Substitutions in a minibinder against a FecR family protein

The target was a FecR family protein from Comamonadaceae, possibly a single domain of it. The site lay near the C-terminal end of this sequence, on a pair of strands and their adjoining loops. The structures and outcomes described here are all predictions, with no measured affinity behind them.

Target sequence: MSDRFLLCALVAALLATPAWADTAPKGERAGTFKQVEGSVTATLGSETRKVRSGDAVFPNDRIQTAADGAAALTLRDGTELVLGPQAQLQVAGFEFEPTTQSGSLLLSLLHGSLRMVSGLIAKLQPEKAQVKTPTLVIGLRGTDFIVEAP

Starting binder sequence: EEEELEYGIFITPPPNPEPDNSTTKITFPLGKDEELKKAKYLYIAVKDKDNKLIDKYKIDYNKDAEDIELYITYDKDKNKLKIKIKEVKEEQ

A model of the two together, with the target as the first chain:
């Protein structure tokens, strides 16, 4: 008769602990999902979540749309983003101070299509707003464009 | 003389390994963007990693077009961009 039975019971109790995330340790949200169609997920670190309209977007979120998926989101500087089906976008960097209107924006489009309407960062400090694809880093001075990465 | 640019992009050549046959497509929706219709020019500025201008392409386009599509490939061996422009018009 071993004590292994008691250890299994203790381990089971530990697995029942809910993960309670602090609302503030990752800093401010980058934006909000405005419209979500089909299956869309966001991965932050090792945690993947299904997203819906109204959900927050955080810096470093990796957003993925399925074949039936599409997502529209707005960042805190007013940047509007639309992901088509089978797209993968990482919000690799986002900082925005509304009082000074200074900040930075780095998007990484890994594949698929992204429509971007420039917000205040890109309009006021275009050198601080970039869209990265596997082959190019694109800085923007326009207000509306579509980027497609193979 | 025509230094004021309202619309354009700037591109930094990739520091990373690349697939030579990769093409990035950028579409400007002329028919739906009043600010783009007001622009005198559309151009591509090539900047290095220190934000210093290396090269500049002024894009010739038909303002009656619905969309302007740019197909951009980076030629690593020549350290140059290859840019193809396609104008898309409404079907008649």
């Amino acid at each position: 008769m071993s004590d292994r039975f008691l250890l299994c019971a203790l381990v089971a109790a530990l697995l029942a602990t809910p993960a309670w995330a602090d609302t503030a340790p990752k800093g401010e949200r980058a934006g909000t999902f405005k419209q979500v169609e089909g299956s869309v997920t966001a991965t932050l670190g090792s945690e993947t979540r299904k997203v819906r309209s109204g959900d927050a977007v955080f810096p470093n979120d990796r957003i993925q749309t399925a074949a039936d998926g599409a997502a529209a989101l707005t960042l805190r500087d007013g940047t509007e983003l639309v992901l088509g089906p089978q797209a993968q976008l990482q919000v690799a960097g986002f900082e925005f101070e509304p009082t000074t209107q200074s900040g930075s924006l780095l998007l990484s489009l890994l594949h698929g299509s992204l429509r971007m309407v420039s917000g205040l960062i890109a309009k006021l400090q275009p050198e601080k707003a970039q869209v990265k694809t596997p082959t190019l880093v694109i800085g923007l001075r326009g207000t509306d464009f579509i980027v497609e990465a193979p | 003389e025509e230094e004021e640019l309202e619309y354009g992009i700037f591109i930094t050549p990739p520091p990373n390994p690349e697939p030579d046959n990769s093409t990035t497509k950028i579409t400007f929706p002329l028919g739906k963007d009043e600010e783009l219709k007001k622009a005198k020019y559309l151009y591509i500025a090539v900047k290095d990693k220190d934000n210093k201008l290396i090269d500049k392409y002024k894009i010739d386009y038909n303002k009656d077009a619905e969309d302007i599509e740019l197909y951009i490939t980076y030629d690593k061996d020549k350290n140059k961009l290859k840019i193809k422009i396609k104008e898309v018009k409404e079907e008649q």

The 92-residue binder began with its first strand paired to target V137, G139 and R141, and its second to target I146 and E148. Binder I9, I11, I26, F28 and I72 lay against a hydrophobic surface formed by target L136, I138 and F145. Throughout, residues numbered above 100 belong to the target and the rest to the binder.

1. The first design was G8T/Y74K. G8, in the loop before the first strand, made a backbone hydrogen bond with target R141, while Y74 in the fifth strand had no persistent contact. For binding to the target, the pair was predicted to be inconsequential, and the starting design was retained. T8 bonded to the backbone of G139 instead, K74 grazed T135, and the contacts of Y7 with G142 and D33 with T143 disappeared. This end of the binder apparently had more than one comparable way to sit.

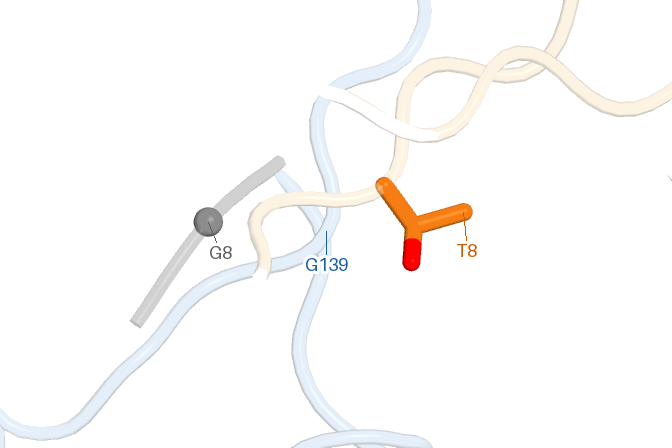
G8T beside target G139, with the old binder laid onto the new pose, the old side chain in gray, the new one in orange and target residues in blue. Throughout, dashed lines are the polar contacts of just the one model drawn; the description keeps to bonds found in a majority of the models.

2. L5F/T24K changed a loop leucine that lay clear of the interface and a second-strand threonine that hydrogen bonded to target T133 and T135 and rested against L136. Relative to the starting design, it was expected to bind worse and was dropped. No reliable bound arrangement emerged. A charged lysine may have been awkward against L136, although L5F could also have contributed.

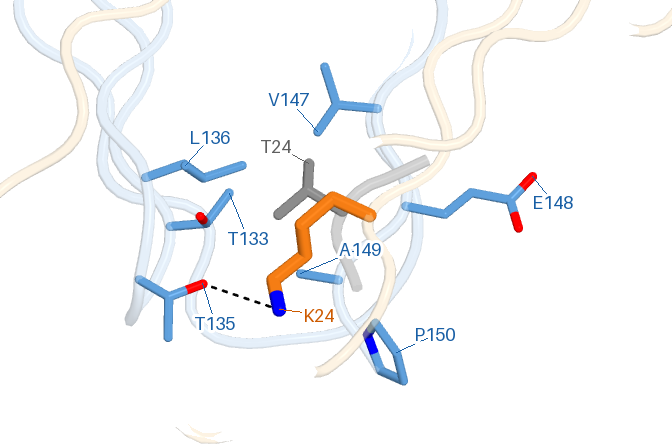
The T24K substitution with target T133, T135, L136 and the stretch from V147 to P150.

3. In F28T/Y43R, the second strand gave up a phenylalanine that lay against target F145, and the third strand a tyrosine with no lasting contact. The variant was thought to leave the binder about as able to bind, and it was not kept. T28 only brushed D144 and F145, R43 stayed off the target, and S22 gained a contact with P150. The aromatic pairing seemed dispensable, unless the other changes made up for it.

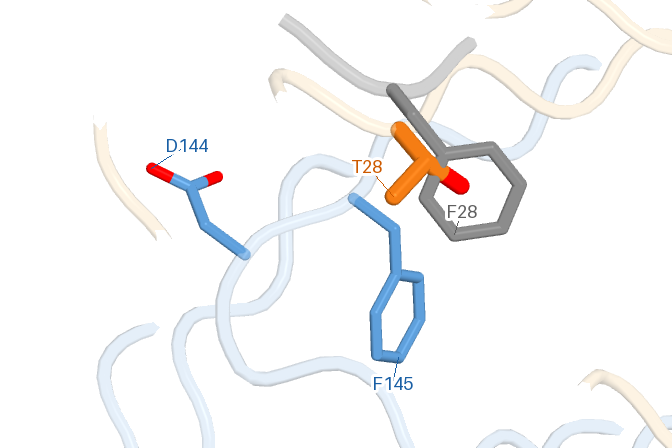
Binder position 28 in F28T, next to target D144 and F145.

4. T27Y/I72T replaced T27, whose backbone paired with target I146, and I72, which reached L136 from the fifth strand. This design was modelled as associating less readily than the starting one and was set aside. Its position on the target could not be established with confidence. A small polar threonine would cover L136 poorly, and tyrosine might have crowded the strand pairing, but the two effects could not be separated.

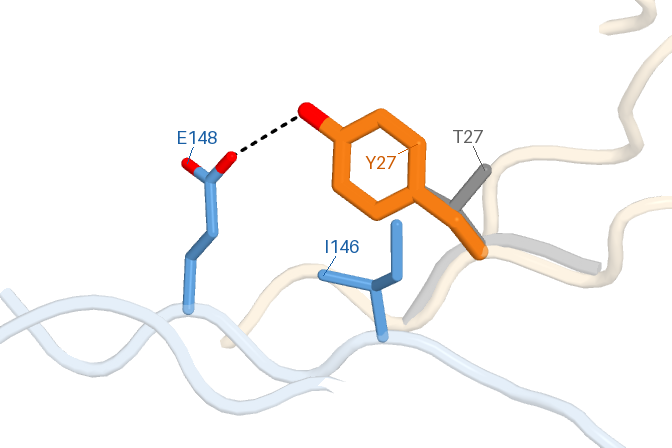
T27Y shown with target I146 and E148.

5. N16S/T24L altered a loop asparagine without a regular target partner and returned to T24, with its hydrogen bonds to target T133 and T135. The computed effect on binding was negligible, so neither substitution was carried forward. S16 remained uninvolved, while L24 settled against T133, L136, I138 and V147. Hydrophobic contact plausibly compensated for the lost hydrogen bonds. Position 24 could evidently hold a larger side chain, which made charge a likelier problem than size if lysine was at fault in design 2.

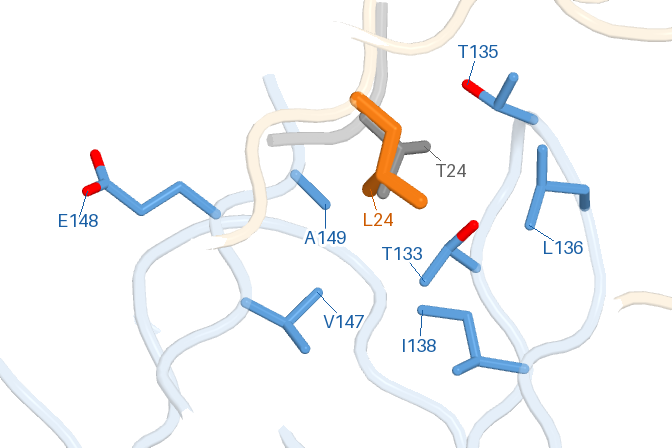
T24L among target T133, T135, L136, I138, V147, E148 and A149.

6. Y7F/F10Y removed a hydroxyl from one ring and added one to another. Y7 had rested on target G142, and F10 had paired with the backbone of G139 while lying over G139 and R141. Binding was predicted to be about the same, and the starting design stayed. Y10 kept its interactions with G139 but not the contact with R141, F7 skimmed R141 and T143, and T24 lost its hydrogen bond to T135. Such conservative exchanges probably mattered little while the strands stayed paired.

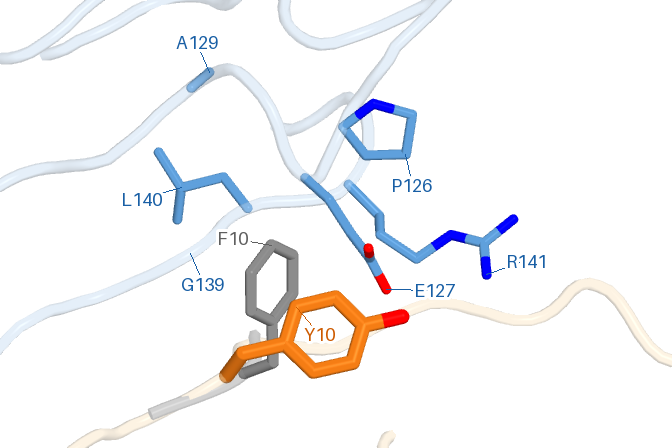
F10Y with target P126, E127, A129, G139, L140 and R141.

7. F10H was a lone substitution of the same ring over target G139 and R141. It was expected to leave the binder just as able to bind, and was not adopted. H10 preserved the backbone hydrogen bond to G139 but lost the close side-chain packing. Together with the tyrosine result, this suggested that the particular ring at position 10 contributed little.

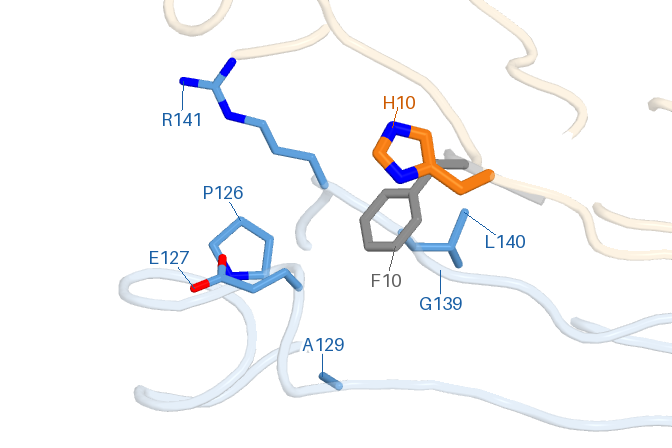
F10H near target G139, L140 and R141, with P126, E127 and A129 also drawn.

8. I9S/I11V shortened the first-strand isoleucines that contacted target I138 and L136, respectively. In the model it associated about as readily as the starting design, which was again retained. S9 took over backbone bonding to G139 from F10, and V11 only grazed V137. F10 now met L136, and T27 gained packing against I146. The strand seemed to have rearranged, with the phenylalanine supplying some of the lost hydrophobic contact.

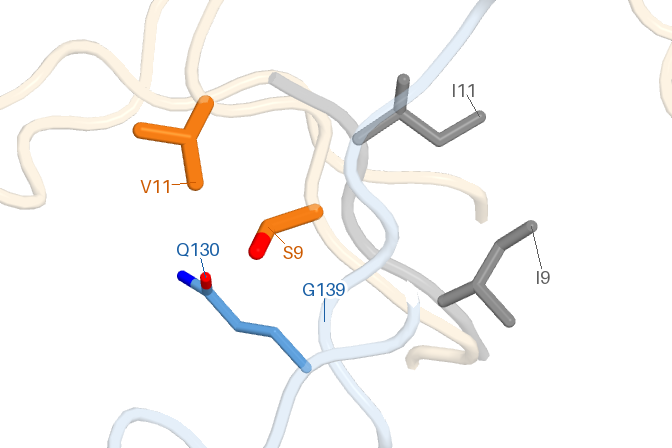
I9S/I11V with target Q130 and G139, the old binder superimposed on the new pose.

9. I72F, on its own, enlarged the side chain that lay against target L136. The substitution was predicted to make little difference to binding and was not kept. F72 contacted the same leucine and found no additional partner. Either hydrophobic residue appeared adequate here, consistent with the suspicion about threonine in design 4, though not proof of it.

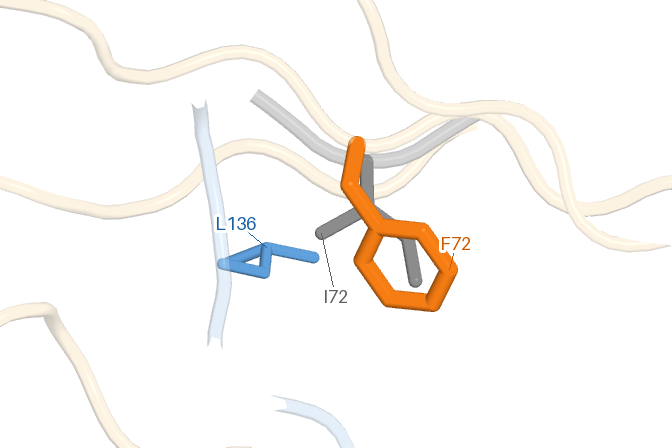
I72F alongside target L136.

10. I11G/I26M removed the first-strand side chain against target L136 and replaced the second-strand isoleucine against I138. Relative to the starting design, it probably bound about the same in the prediction, and it went no further. G11 made only glancing contact with V137, whereas M26 spread over I138, F145 and V147. The flexible methionine may have offset the loss, but the earlier tolerance of valine also suggested that I11 was not essential.

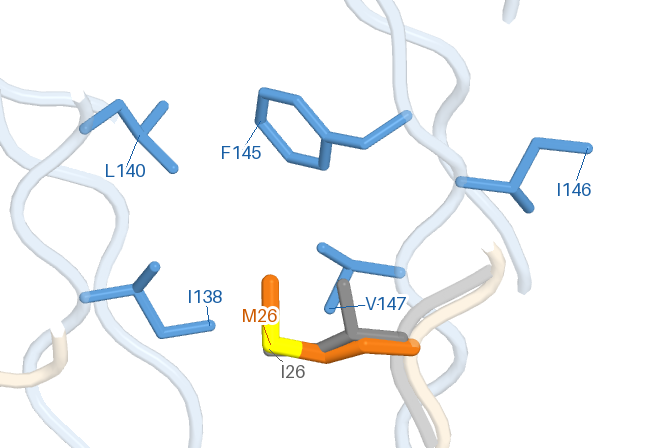
I26M with target I138, L140, F145, I146 and V147.

11. K25Y/T27S changed two second-strand residues. K25 had paired with the backbone of target E148, lain against that residue and formed a salt bridge with it, while T27 had paired with I146. The variant was thought to leave the binder far less able to bind and was discarded. The complex had no dependable predicted geometry. Tyrosine could not preserve the salt bridge, and serine favors a strand less than threonine does, so either might have undermined the pairing. Both designs that replaced T27 had fared poorly, but each carried a second substitution.

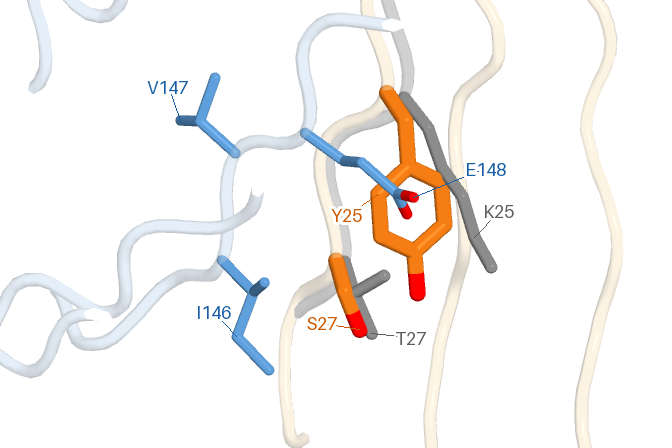
K25Y/T27S opposite target I146, V147 and E148.

12. P14L/K32E replaced a first-strand proline that touched target T135 and a loop lysine with no consistent contact. It was modelled as associating far more readily than the starting design and became the best design so far. L14 made a backbone hydrogen bond with T135 and contacted K132, P134, T135 and L136. Proline lacks an amide hydrogen, so replacing it plausibly let the strand pairing extend. E32 formed a salt bridge with target R115, despite also lying near the like charge of D144. I26 gained contact with F145, T27 with I146 and F28 with T143, while D33 lost its hydrogen bond to T143. Both substitutions made chemical sense, and neither could be credited alone.

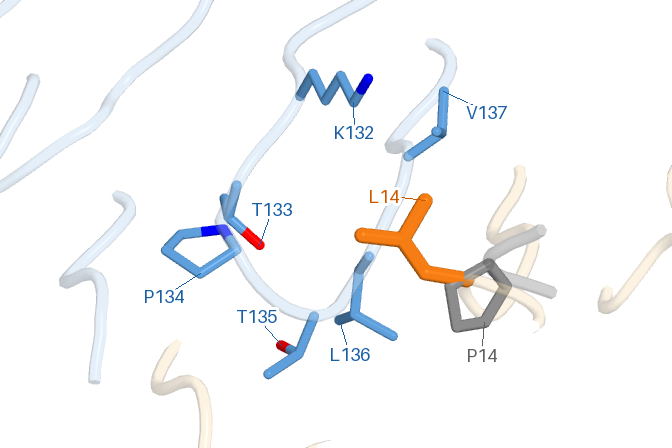
P14L along the target segment from K132 to V137.

13. K47R/A65V was added to that design, at a third-strand position and a loop position that had no stable contact with the target. The pair was predicted to benefit binding and was carried forward. Neither new residue engaged the target persistently, and F28 lost its contact with T143. The contacts did not explain the gain.

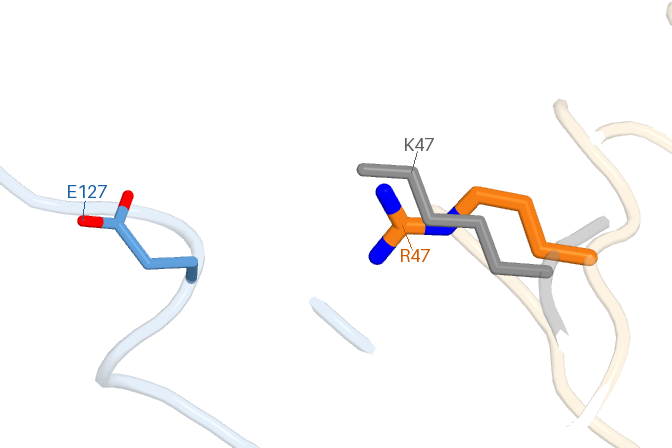
K47R with target E127.

14. T23D put a negative charge just before the second strand, where threonine had lightly touched target E148 and P150. Relative to the best design so far, it was expected to bind worse, so T23 stayed. D23 made the same marginal contacts. Repulsion from E148 was a possible cause, though so slight a contact offered little evidence for it.

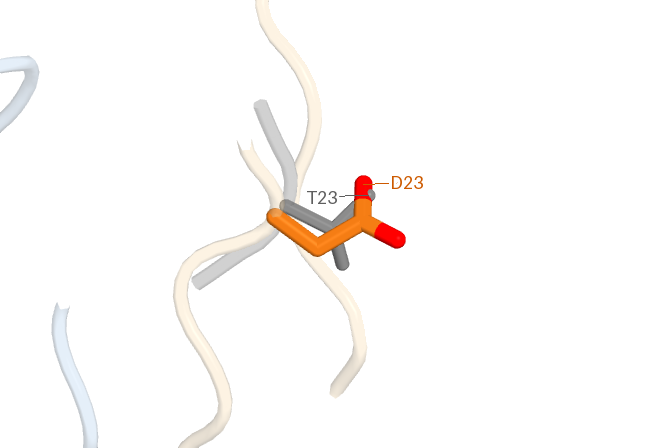
T23D, with no target residue near enough to be drawn.

15. D20P changed a residue in the loop between the first two strands that had no sustained target contact. The variant was thought to leave the binder better able to bind, and it became the best design so far. P20 made no sustained contact either, so the interface gave no direct explanation. Proline may have stiffened the loop, or removing an acidic side chain may have helped.

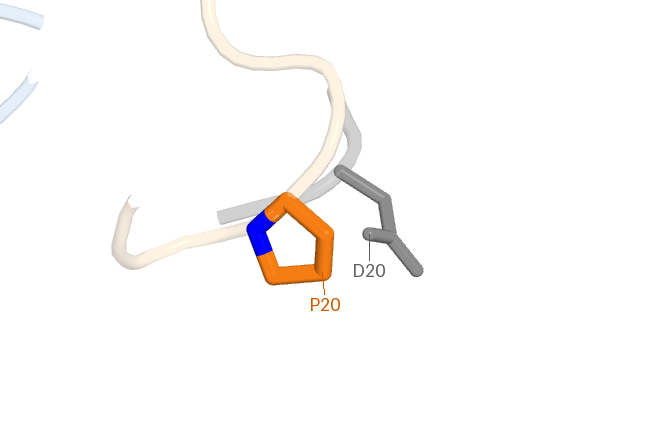
D20P, shown without target residues because none lay close enough.

16. E6V/I9K replaced a loop glutamate that grazed target R141 and the isoleucine that by now lay against both I138 and F145. It was computed to associate far less readily than the best design so far and was rejected. V6 lost touch with the target, and K9 made a backbone hydrogen bond with V137 in place of the hydrophobic packing. L14 lost contact with L136 and V137, and I26 with V147, while T24 gained a hydrogen bond to T133 and E32 came close to D144. Serine had been tolerated at position 9 in the starting binder, so losing isoleucine might not have been the whole cause. Lysine's charge may have displaced the strand from the hydrophobic surface, with E6V possibly contributing.

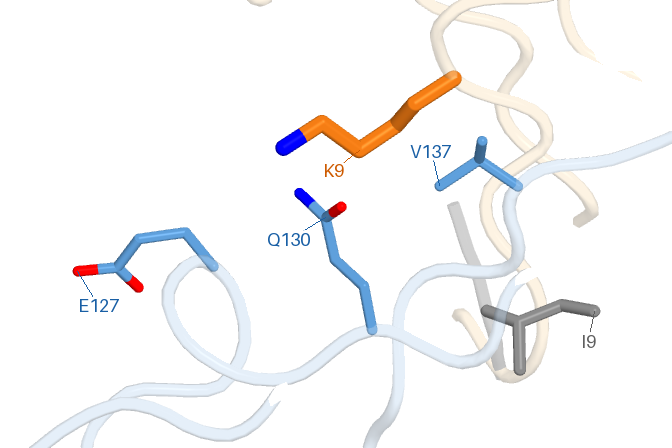
I9K with target E127, Q130 and V137, the old binder overlaid on the new pose.

17. P13L/D67K replaced a first-strand proline in faint contact with target T135 and L136, and a fifth-strand aspartate away from the interface. The pair was predicted to improve binding and was kept. The pose shifted, and L13 lay against I138, while K67 had no regular partner. The first strand slid by two residues, so that F10 paired with R141 instead of G139, and T12 with G139. I11 moved from L136 to I138, which I9 no longer contacted. Removing the proline probably allowed this new register, although a contribution from D67K could not be excluded.

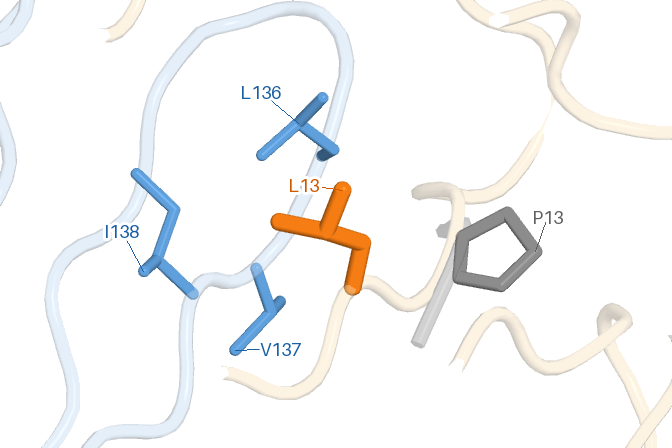
P13L with target L136, V137 and I138, the old binder aligned onto the new pose.

That design was the best overall. It carried P13L/P14L/D20P/K32E/K47R/A65V/D67K, had a confidently modelled interface, and was predicted to bind far better than the starting design.

Final binder sequence: EEEELEYGIFITLLPNPEPPNSTTKITFPLGEDEELKKAKYLYIAVRDKDNKLIDKYKIDYNKDVEKIELYITYDKDKNKLKIKIKEVKEEQ

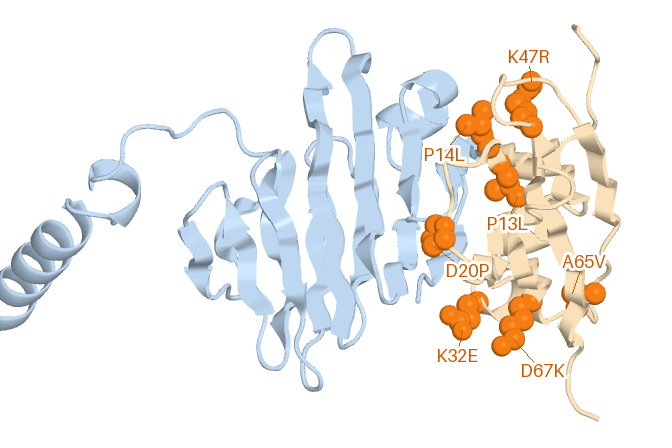
The whole final complex, with the target in pale blue, the binder in pale orange and the side chains that differ from the start as orange spheres.

For this target, the predictions favored a binder that paired with both strands of the site. In the final model, the backbones of binder F10, T12, L14 and N16 bonded to target R141, G139, V137 and T135, and those of K25 and T27 to E148 and I146. Leucine was preferred to proline at positions 13 and 14, each in combination with another substitution. Between the paired strands, the favored side chains were mostly hydrophobic: I11, L13 and I26 against target I138, I26 and F28 against F145, and T24, I72 and L81 against L136. Their exact identity had often mattered little in the starting binder.

Around the edge, the predictions favored lysine at binder position 25 opposite target E148, glutamate at 32 opposite R115, and proline at 20, which in the end rested against P134. R47, V65 and K67 came with gains that their contacts did not explain. Aspartate at 23 was the one substitution disfavored in isolation. On the weaker evidence of paired substitutions, the predictions also argued against lysine at 9 or 24, a small polar residue at 72, and replacing K25 or T27.